Designing a minibinder against a gammaproteobacterial SPOR domain

The site on this SPOR domain-containing protein from Gammaproteobacteria posed a mixed chemical problem. Phenylalanines and leucines lay among charged side chains and exposed backbone, so a binder had to cover greasy patches without stranding polar groups. All structures and binding outcomes here were computed, not measured.

Target sequence: MGPPEPPPALSVPSAGEAALPPPAPAPAPEPLQCFLLGPGTSATEINRWGAAIASAGVTQASVRMLDQEIVTGYRVTAPAPSRPDVTLGKLAAAGFEGFVTDKDGRGPQISLGLFQVRANAERLRTRLREQGYAATILPDREVRKTPWLEVQVSAKELRGAKAALATKIPGASPEWRECRRGAAGRE

Starting 68-residue binder: MKTEERKEFLRELKEFIEELKKNPKVPKEEYEYARRIYEKLKSGGNEENFDILFEQGSFLFKRLRKLR

Structure prediction before any mutation:
């Protein structure tokens, strides 16, 4: 009573005249990813970036103008009290100039300064605190259209493009933002 | 801040203050605030933090020029 024989192999090798295996199929193209490089300061700068990365094989690139929120300043502010003229008078006597504004319709604020450099807004806030007045620093923002370079790249091309930018345009440091599926499709 | 840059800044700011007085897009409160900042900058030999005041004034006037 021998054990059952294992099932035969499904394939029988052909004799030495077996057909050559077909050529290996061409490698599938690498998947492409979409990136936005920016923001740039001009179309000339964006075109220079495009030329630099073209040397790394990036050929699918186009200029896009995108909305970008840019912090343009820092406001030292506080909610206006019920008698803001009294508070402004006390502040003026202590050497601080301010005014009441309602720029967004949310209610009156005391604006005590608008600064390009955050550290200077912080220095003013410190001086105000020394006088017993608490204020907040809020970013002041604008929406601007800024130029970006939209590219379609493989992972290899992405690494090469970053290296080419660093080599050919030292000091360039664009953000590499993935394109998003938005309401209008590609970003 | 260099003395020559300060003199030129104050001269330009004075001219701009006169323009603001005539500009109907600039609320009176903002004109008066800008004028008070200018007067502090002009008298600024006493201000310990003149560089802060200078940036405050410079940026304020840059913003107000957009209202032309």
């Amino acid at each position: 009573m021998g054990p059952p024989e294992p099932p035969p192999a499904l394939s029988v090798p052909s004799a030495g005249e077996a057909a050559l295996p077909p050529p290996a199929p061409a490698p599938a193209p690498e998947p492409l990813q979409c990136f936005l490089l920016g923001p740039g300061t001009s179309a000339t700068e964006i075109n220079r970036w495009g030329a630099a990365i073209a040397s790394a094989g990036v050929t699918q690139a186009s200029v896009r103008m995108l909305d970008q929120e840019i912090v343009t300043g820092y406001r030292v502010t506080a909610p206006a009290p019920s008698r803001p003229d009294v508070t402004l008078g006390k502040l003026a006597a202590a050497g601080f100039e301010g005014f009441v504004t309602d720029k967004d319709g949310r209610g009156p604020q005391i604006s005590l300064g608008l600064f390009q450099v955050r550290a200077n807004a912080e220095r003013l806030r410190t001086r105000l605190r020394e006088q017993g007045y608490a204020a907040t620093i809020l970013p002041d923002r604008e929406v601007r259209k800024t130029p970006w370079l939209e590219v379609q790249v493989s992972a290899k091309e992405l690494r090469g493009a970053k290296a080419a930018l660093a080599t050919k345009i030292p000091g360039a440091s664009p953000e590499w933002r993935e394109c998003r599926r938005g309401a209008a499709g590609r970003e | 801040m260099k003395t020559e840059e300060r003199k030129e800044f104050l001269r330009e700011l004075k001219e701009f203050i006169e323009e603001l007085k005539k500009n109907p897009k600039v609320p009176k409160e903002e004109y008066e605030y800008a004028r008070r900042i200018y007067e502090k900058l002009k008298s600024g030999g006493n201000e310990e933090n003149f560089d802060i005041l200078f940036e405050q004034g410079s940026f304020l006037f840059k913003r107000l020029r957009k209202l032309r």

Each candidate carried replacements in the binder and was compared with the template, meaning the best design up to that point.

1. After p.Ile52Phe and p.Phe54Arg, the binder was predicted to show a loss in affinity relative to the template. Both positions lay in helix 3, where Ile52 had rested against target Phe115 and Arg123, while Phe54 made no consistent contact. No reliable pose emerged, leaving the cause open.

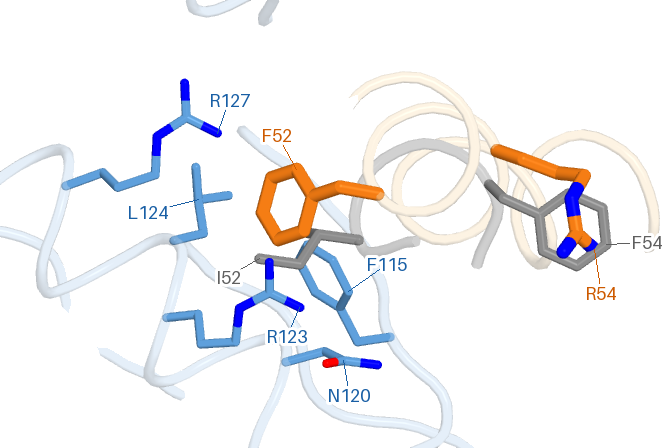
The p.Ile52Phe and p.Phe54Arg replacements with target Phe115, Arg123 and neighbors, showing old side chains in gray, new ones in orange and target residues in blue. Dashes in these pictures mark polar contacts in a single prediction; a bond that most other predictions lack is treated as absent in the text.

2. Following p.Glu30Pro and p.Arg36Lys, the modelled complex showed severely impaired binding. In helix 2, Glu30 had touched target Phe99, and Arg36 had paired with target Glu97 while hydrogen-bonding to the Gly98 backbone. The candidate could not be placed confidently. Proline may have distorted the helix, or lysine may have been unable to serve both partners.

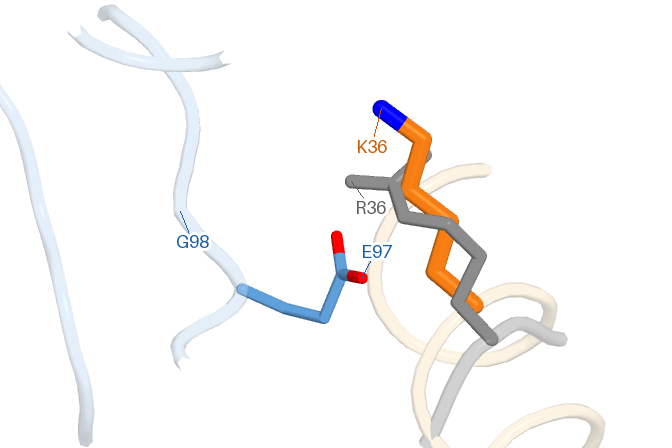
The p.Arg36Lys replacement beside target Glu97 and Gly98.

3. Predicted binding after p.Glu30Ser, p.Ile52Gln and p.Arg63Tyr deteriorated sharply. The original side chains had met target Phe99, Phe115 and Leu114, respectively, and the new arrangement was uncertain. A polar amide at position 52 plausibly suited the aromatic patch poorly, though it was not tested alone.

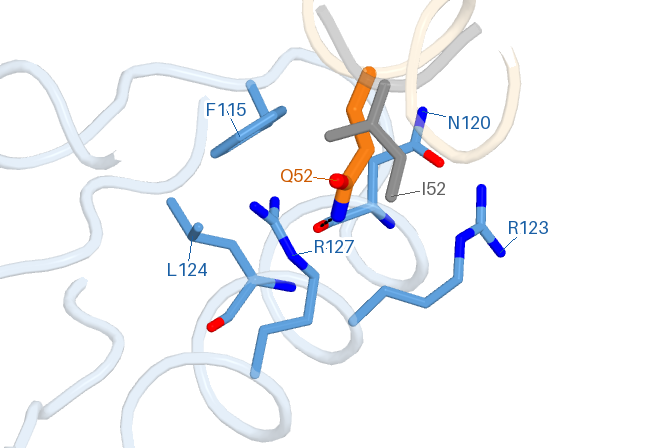
The p.Ile52Gln replacement near target Phe115 and Arg123.

4. After p.Lys40Arg and p.Ile52Phe, the binder was expected to match the template in affinity. Arg40, in helix 2, added a salt bridge to target Glu97 and a hydrogen bond to the Ala92 backbone, while Phe52 extended to target Leu124 and Arg127. These extra contacts brought no clear benefit, and the template stayed. Phenylalanine could evidently fit here, casting suspicion on p.Phe54Arg in candidate 1.

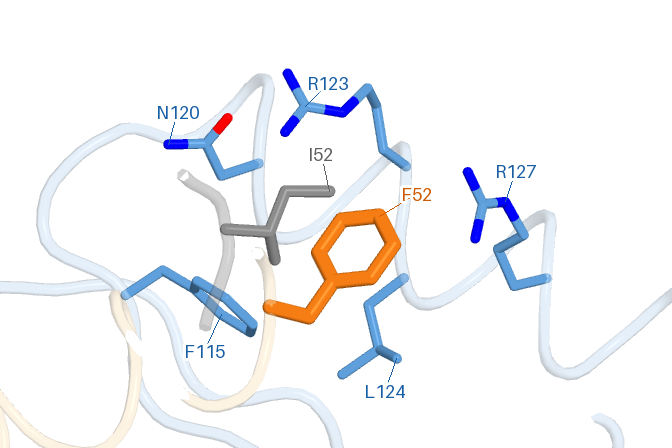
The p.Ile52Phe replacement among target Phe115, Arg123, Leu124 and Arg127.

5. Following p.Glu55Gln, p.Gln56Ala and p.Phe59Gln, the complex showed impaired binding in the prediction. Along helix 3, position 55 lost its hydrogen bonds to the target backbone at Gln116 and Val117, position 56 lost its bond to the Leu112 backbone, and position 59 no longer covered target Thr72 and Gly73. New contacts, including a salt bridge from binder Glu48 to target Arg127, apparently did not compensate.

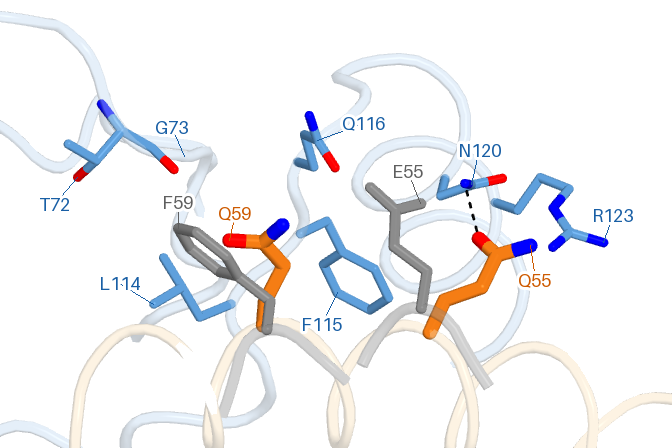
The p.Phe59Gln and p.Glu55Gln replacements near target Leu114, Phe115, Gln116 and Asn120.

6. Computed binding after p.Asn49Leu, p.Ile52Gln and p.Phe59Glu fell steeply. Loop residue Asn49 had only grazed target Arg127, but Ile52 and Phe59 had both covered target Phe115. No dependable pose was found; making both hydrophobic contacts polar was a plausible cause.

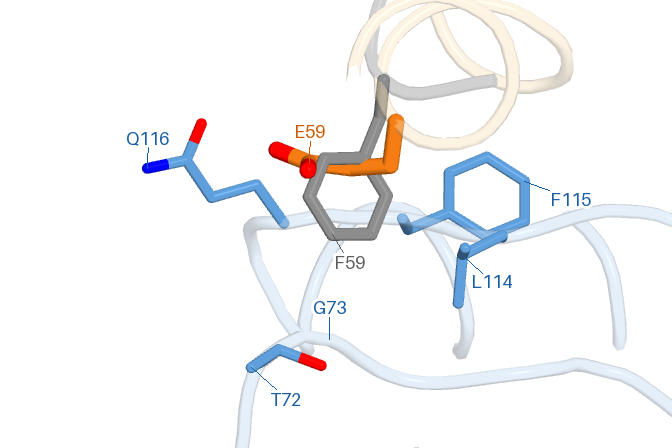
The p.Phe59Glu replacement facing target Thr72, Gly73, Leu114, Phe115 and Gln116.

7. After p.Asn49Asp alone, the binder was predicted to lose affinity. An acid near target Arg127 might have seemed complementary, yet the model settled on no convincing complex. The faint original contact did not explain the loss.

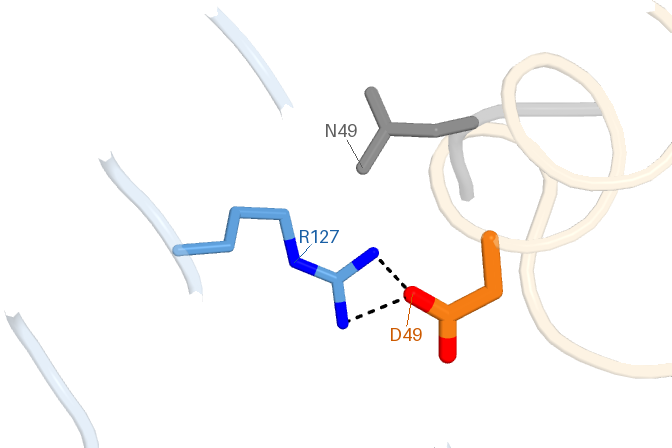
The p.Asn49Asp replacement near target Arg127.

8. Following p.Tyr33Leu, p.Glu55Phe and p.Arg63Val, modelled binding was greatly impaired, with no trustworthy pose. Tyr33, in helix 2, had lain across target Glu97, Gly98 and Phe99, and Arg63 against target Leu114. Phenylalanine could not reproduce the hydrogen bonds from Glu55 to target Asn120 and the nearby backbone, but any of the replacements could have contributed.

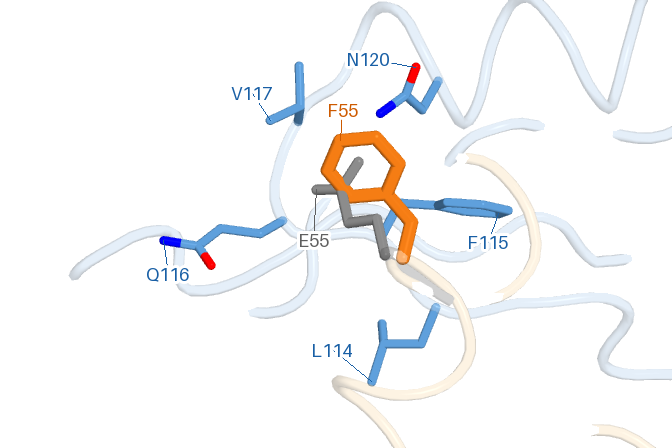
The p.Glu55Phe replacement near target Gln116, Val117 and Asn120, with the candidate laid onto the template's pose.

9. Predicted binding after p.Tyr33Ala deteriorated drastically, and the binder's placement became uncertain. This single replacement showed that position 33 mattered. Probably a methyl group could not fill the space over target Gly98, whose lack of a side chain left room for a flat ring.

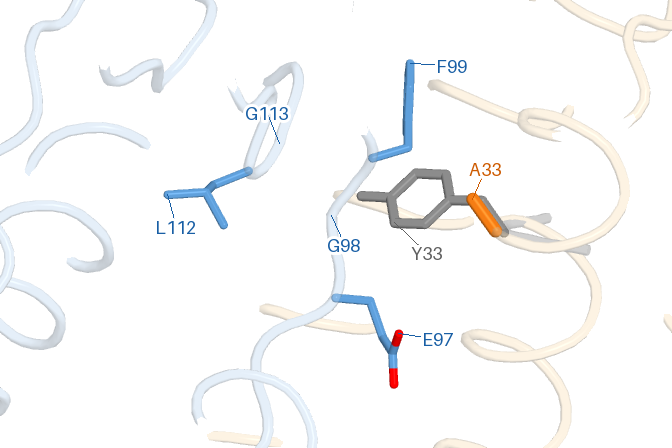
The p.Tyr33Ala replacement over target Glu97, Gly98 and Phe99.

10. After p.Glu55Asp, the binder was predicted to gain affinity over the template. Aspartate kept the hydrogen bonds to target Asn120 and the Gln116 and Val117 backbone, and now also nestled against Phe115 and Gln116. The backbone of binder Glu48 gained a bond to target Arg123. The shorter acid probably made the same polar contacts with a snugger fit. This candidate became the template.

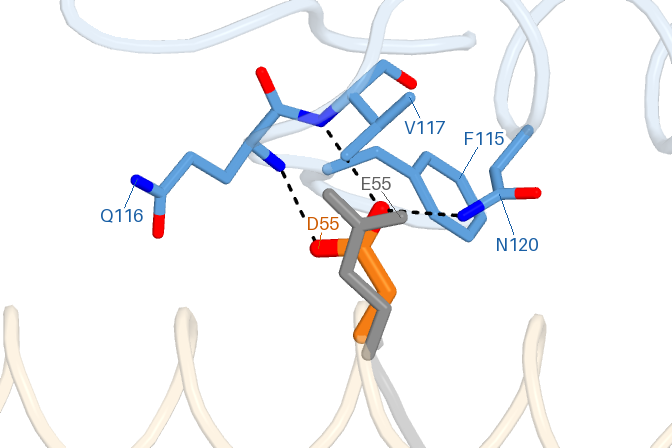
The p.Glu55Asp replacement beside target Phe115, Gln116, Val117 and Asn120.

11. Following p.Tyr33Phe, p.Gly45Glu and p.Asp55Glu, the computed complex showed impaired binding. Phe33 kept the ring's contacts, and loop position 45 made no lasting contact before or after. Glu55 retained its hydrogen bonds but lost close packing with target Gln116 and Val117. Undoing the previous replacement was the likeliest cause.

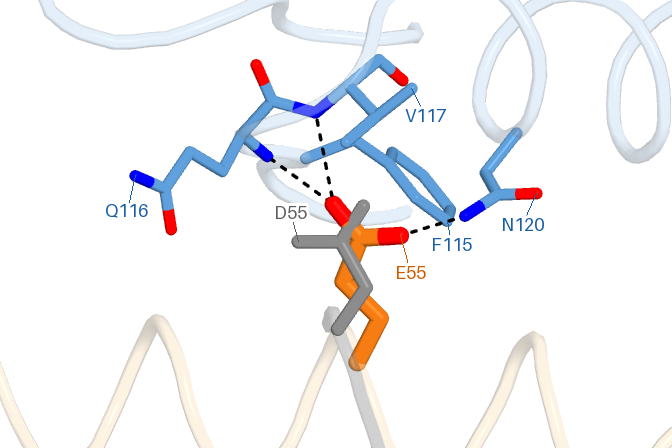
The p.Asp55Glu replacement beside target Phe115, Gln116, Val117 and Asn120.

12. Predicted binding after p.Tyr33Phe alone remained comparable. The ring still covered target Glu97, Gly98 and Phe99, and also touched Gly113. In this pose, then, the ring seemed to matter much more than the hydroxyl. The template kept its tyrosine.

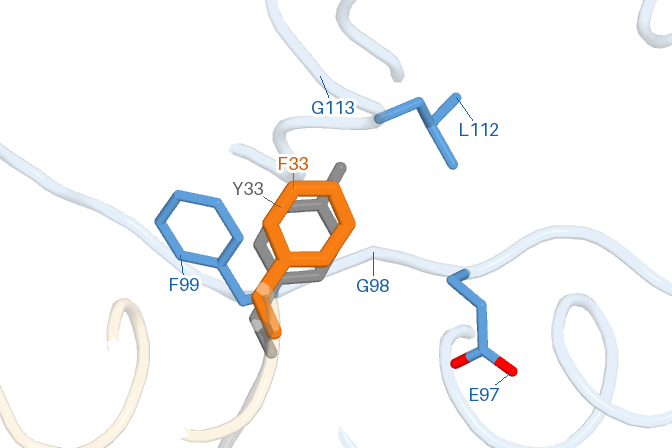
The p.Tyr33Phe replacement near target Glu97, Gly98, Phe99 and Gly113.

13. After p.Lys40Leu, p.Glu48Arg and p.Arg63Tyr, the binder was expected to show a large loss in affinity. Leu40 gave up lysine's hydrogen bond to the target Gly95 backbone and scarcely reached Glu97. Arg48 lost the backbone bond to target Arg123 and brought positive charge near Arg127. Tyr63 still touched target Leu114 and removed a like-charge pairing with Lys103, but any benefit was apparently outweighed.

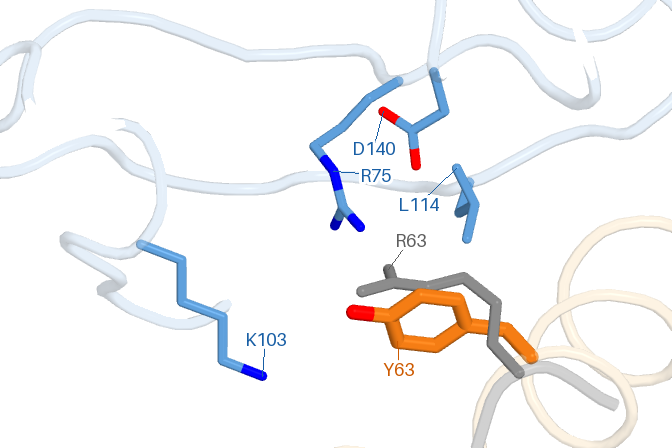
The p.Arg63Tyr replacement with target Arg75, Lys103, Leu114 and Asp140.

14. Following p.Ile52Met and p.Leu60Ile, modelled binding was essentially unchanged. Methionine kept isoleucine's partners and reached target Leu124, while position 60 in helix 3 had no steady partner either way. Binder Gln56 lost its bond to the target Leu112 backbone, perhaps offsetting the added packing. Neither replacement was adopted here.

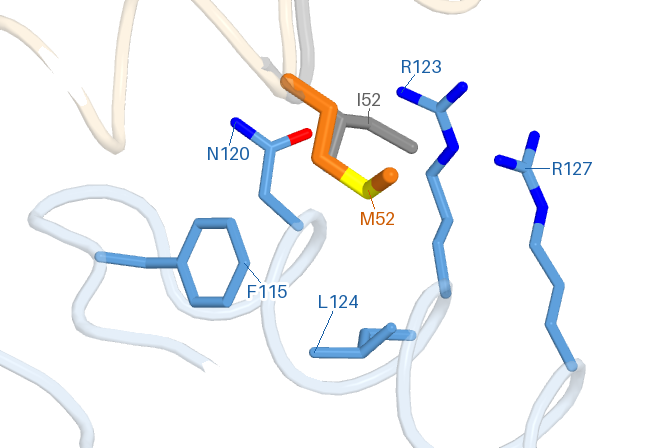
The p.Ile52Met replacement among target Phe115, Asn120, Arg123 and Leu124.

15. Predicted binding after p.Glu48Pro, p.Ile52Met and p.Phe59Tyr improved. Tyr59 preserved the ring's packing and added hydrogen bonds to target Thr72, Asp140 and the Gly73 backbone. Met52 again reached target Leu124, and binder Arg63 formed a salt bridge with target Glu142. Pro48 had no steady contact but may have stiffened its loop. The hydroxyl offered an attractive explanation, although it was never isolated. All three replacements entered the template.

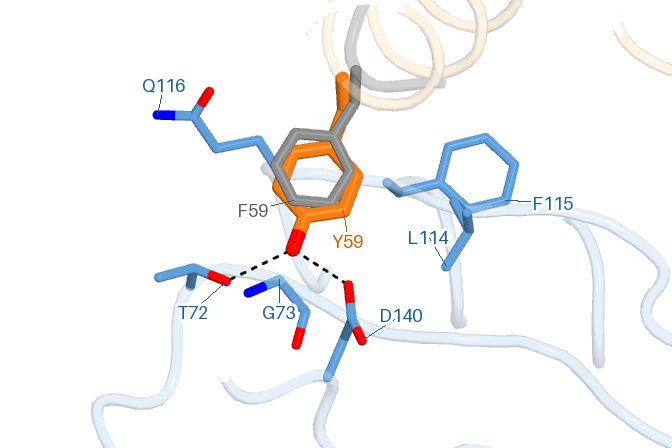
The p.Phe59Tyr replacement near target Thr72, Gly73, Phe115 and Asp140.

16. After p.Tyr59Gln and p.Lys62Phe, the binder was predicted to gain affinity. The pose shifted, and Phe62, further along helix 3, covered target Gly73, Leu114, Phe115 and Gln116, where lysine had merely brushed Gln116. Gln59 gave up tyrosine's hydrogen bonds but bonded to the target Leu114 backbone, and binder Tyr33 gained a bond to the Leu112 backbone. Unlike in candidate 5, glutamine at 59 came with another ring to cover the patch, which may explain the difference. Both replacements were carried forward.

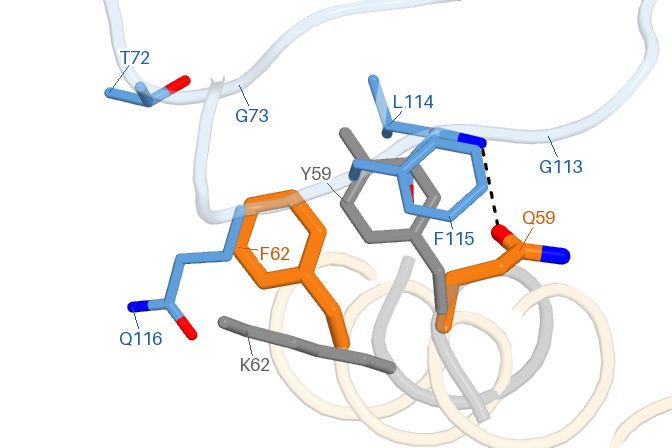
The p.Tyr59Gln and p.Lys62Phe replacements near target Gly73, Leu114, Phe115 and Gln116, with the old binder laid onto the new pose.

17. Following p.Glu30Arg, p.Tyr33His and p.Phe62Glu, the modelled complex showed severely impaired binding. The pose moved, Arg30 left target Phe99, and Glu62 held no consistent contact. His33 retained only Phe99, losing target Glu97, Gly98 and the Leu112 backbone bond. Weakening both aromatic anchors together probably accounted for much of the loss.

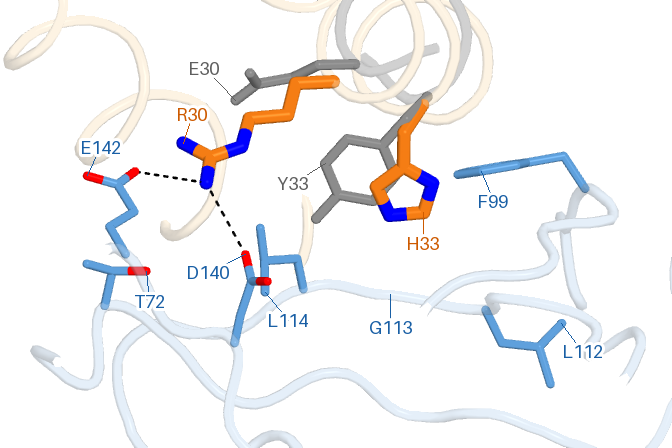
The p.Tyr33His and p.Glu30Arg replacements near target Phe99, Leu112 and Gly113, with the old binder laid onto the new pose.

Candidate 16 was the best overall, with a confidently modelled interface and far better predicted binding than the start. It carried p.Glu48Pro, p.Ile52Met, p.Glu55Asp, p.Phe59Gln and p.Lys62Phe.

Final binder: MKTEERKEFLRELKEFIEELKKNPKVPKEEYEYARRIYEKLKSGGNEPNFDMLFDQGSQLFFRLRKLR

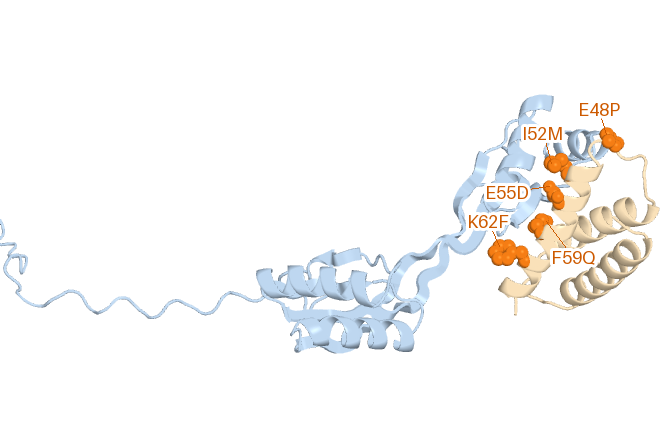
The whole final complex, with the target in pale blue, the binder in pale orange and side chains differing from the start as orange spheres.

For this target, the predictions favored two aromatic anchors: tyrosine or phenylalanine at binder position 33 over target Gly98 and Phe99, and a ring at 59 or 62 over target Gly73, Leu114 and Phe115. They also favored a hydrophobic residue at 52 and aspartate over glutamate at 55, which paired with target Arg123 in the final pose.

Around these, the best model used binder Arg36 and Lys40 against target Glu97, Asp51 against target Arg127, and Lys66 against target Asp140 and Glu142. Binder Asn49, Gln56 and Gln59 supplied hydrogen bonds to the target backbone. Alanine at 33 and aspartate at 49 were each disfavored on their own. Glutamine at 52, proline in helix 2 and removal of the anchoring ring from helix 3 also looked worth avoiding, though that evidence came only from combined replacements.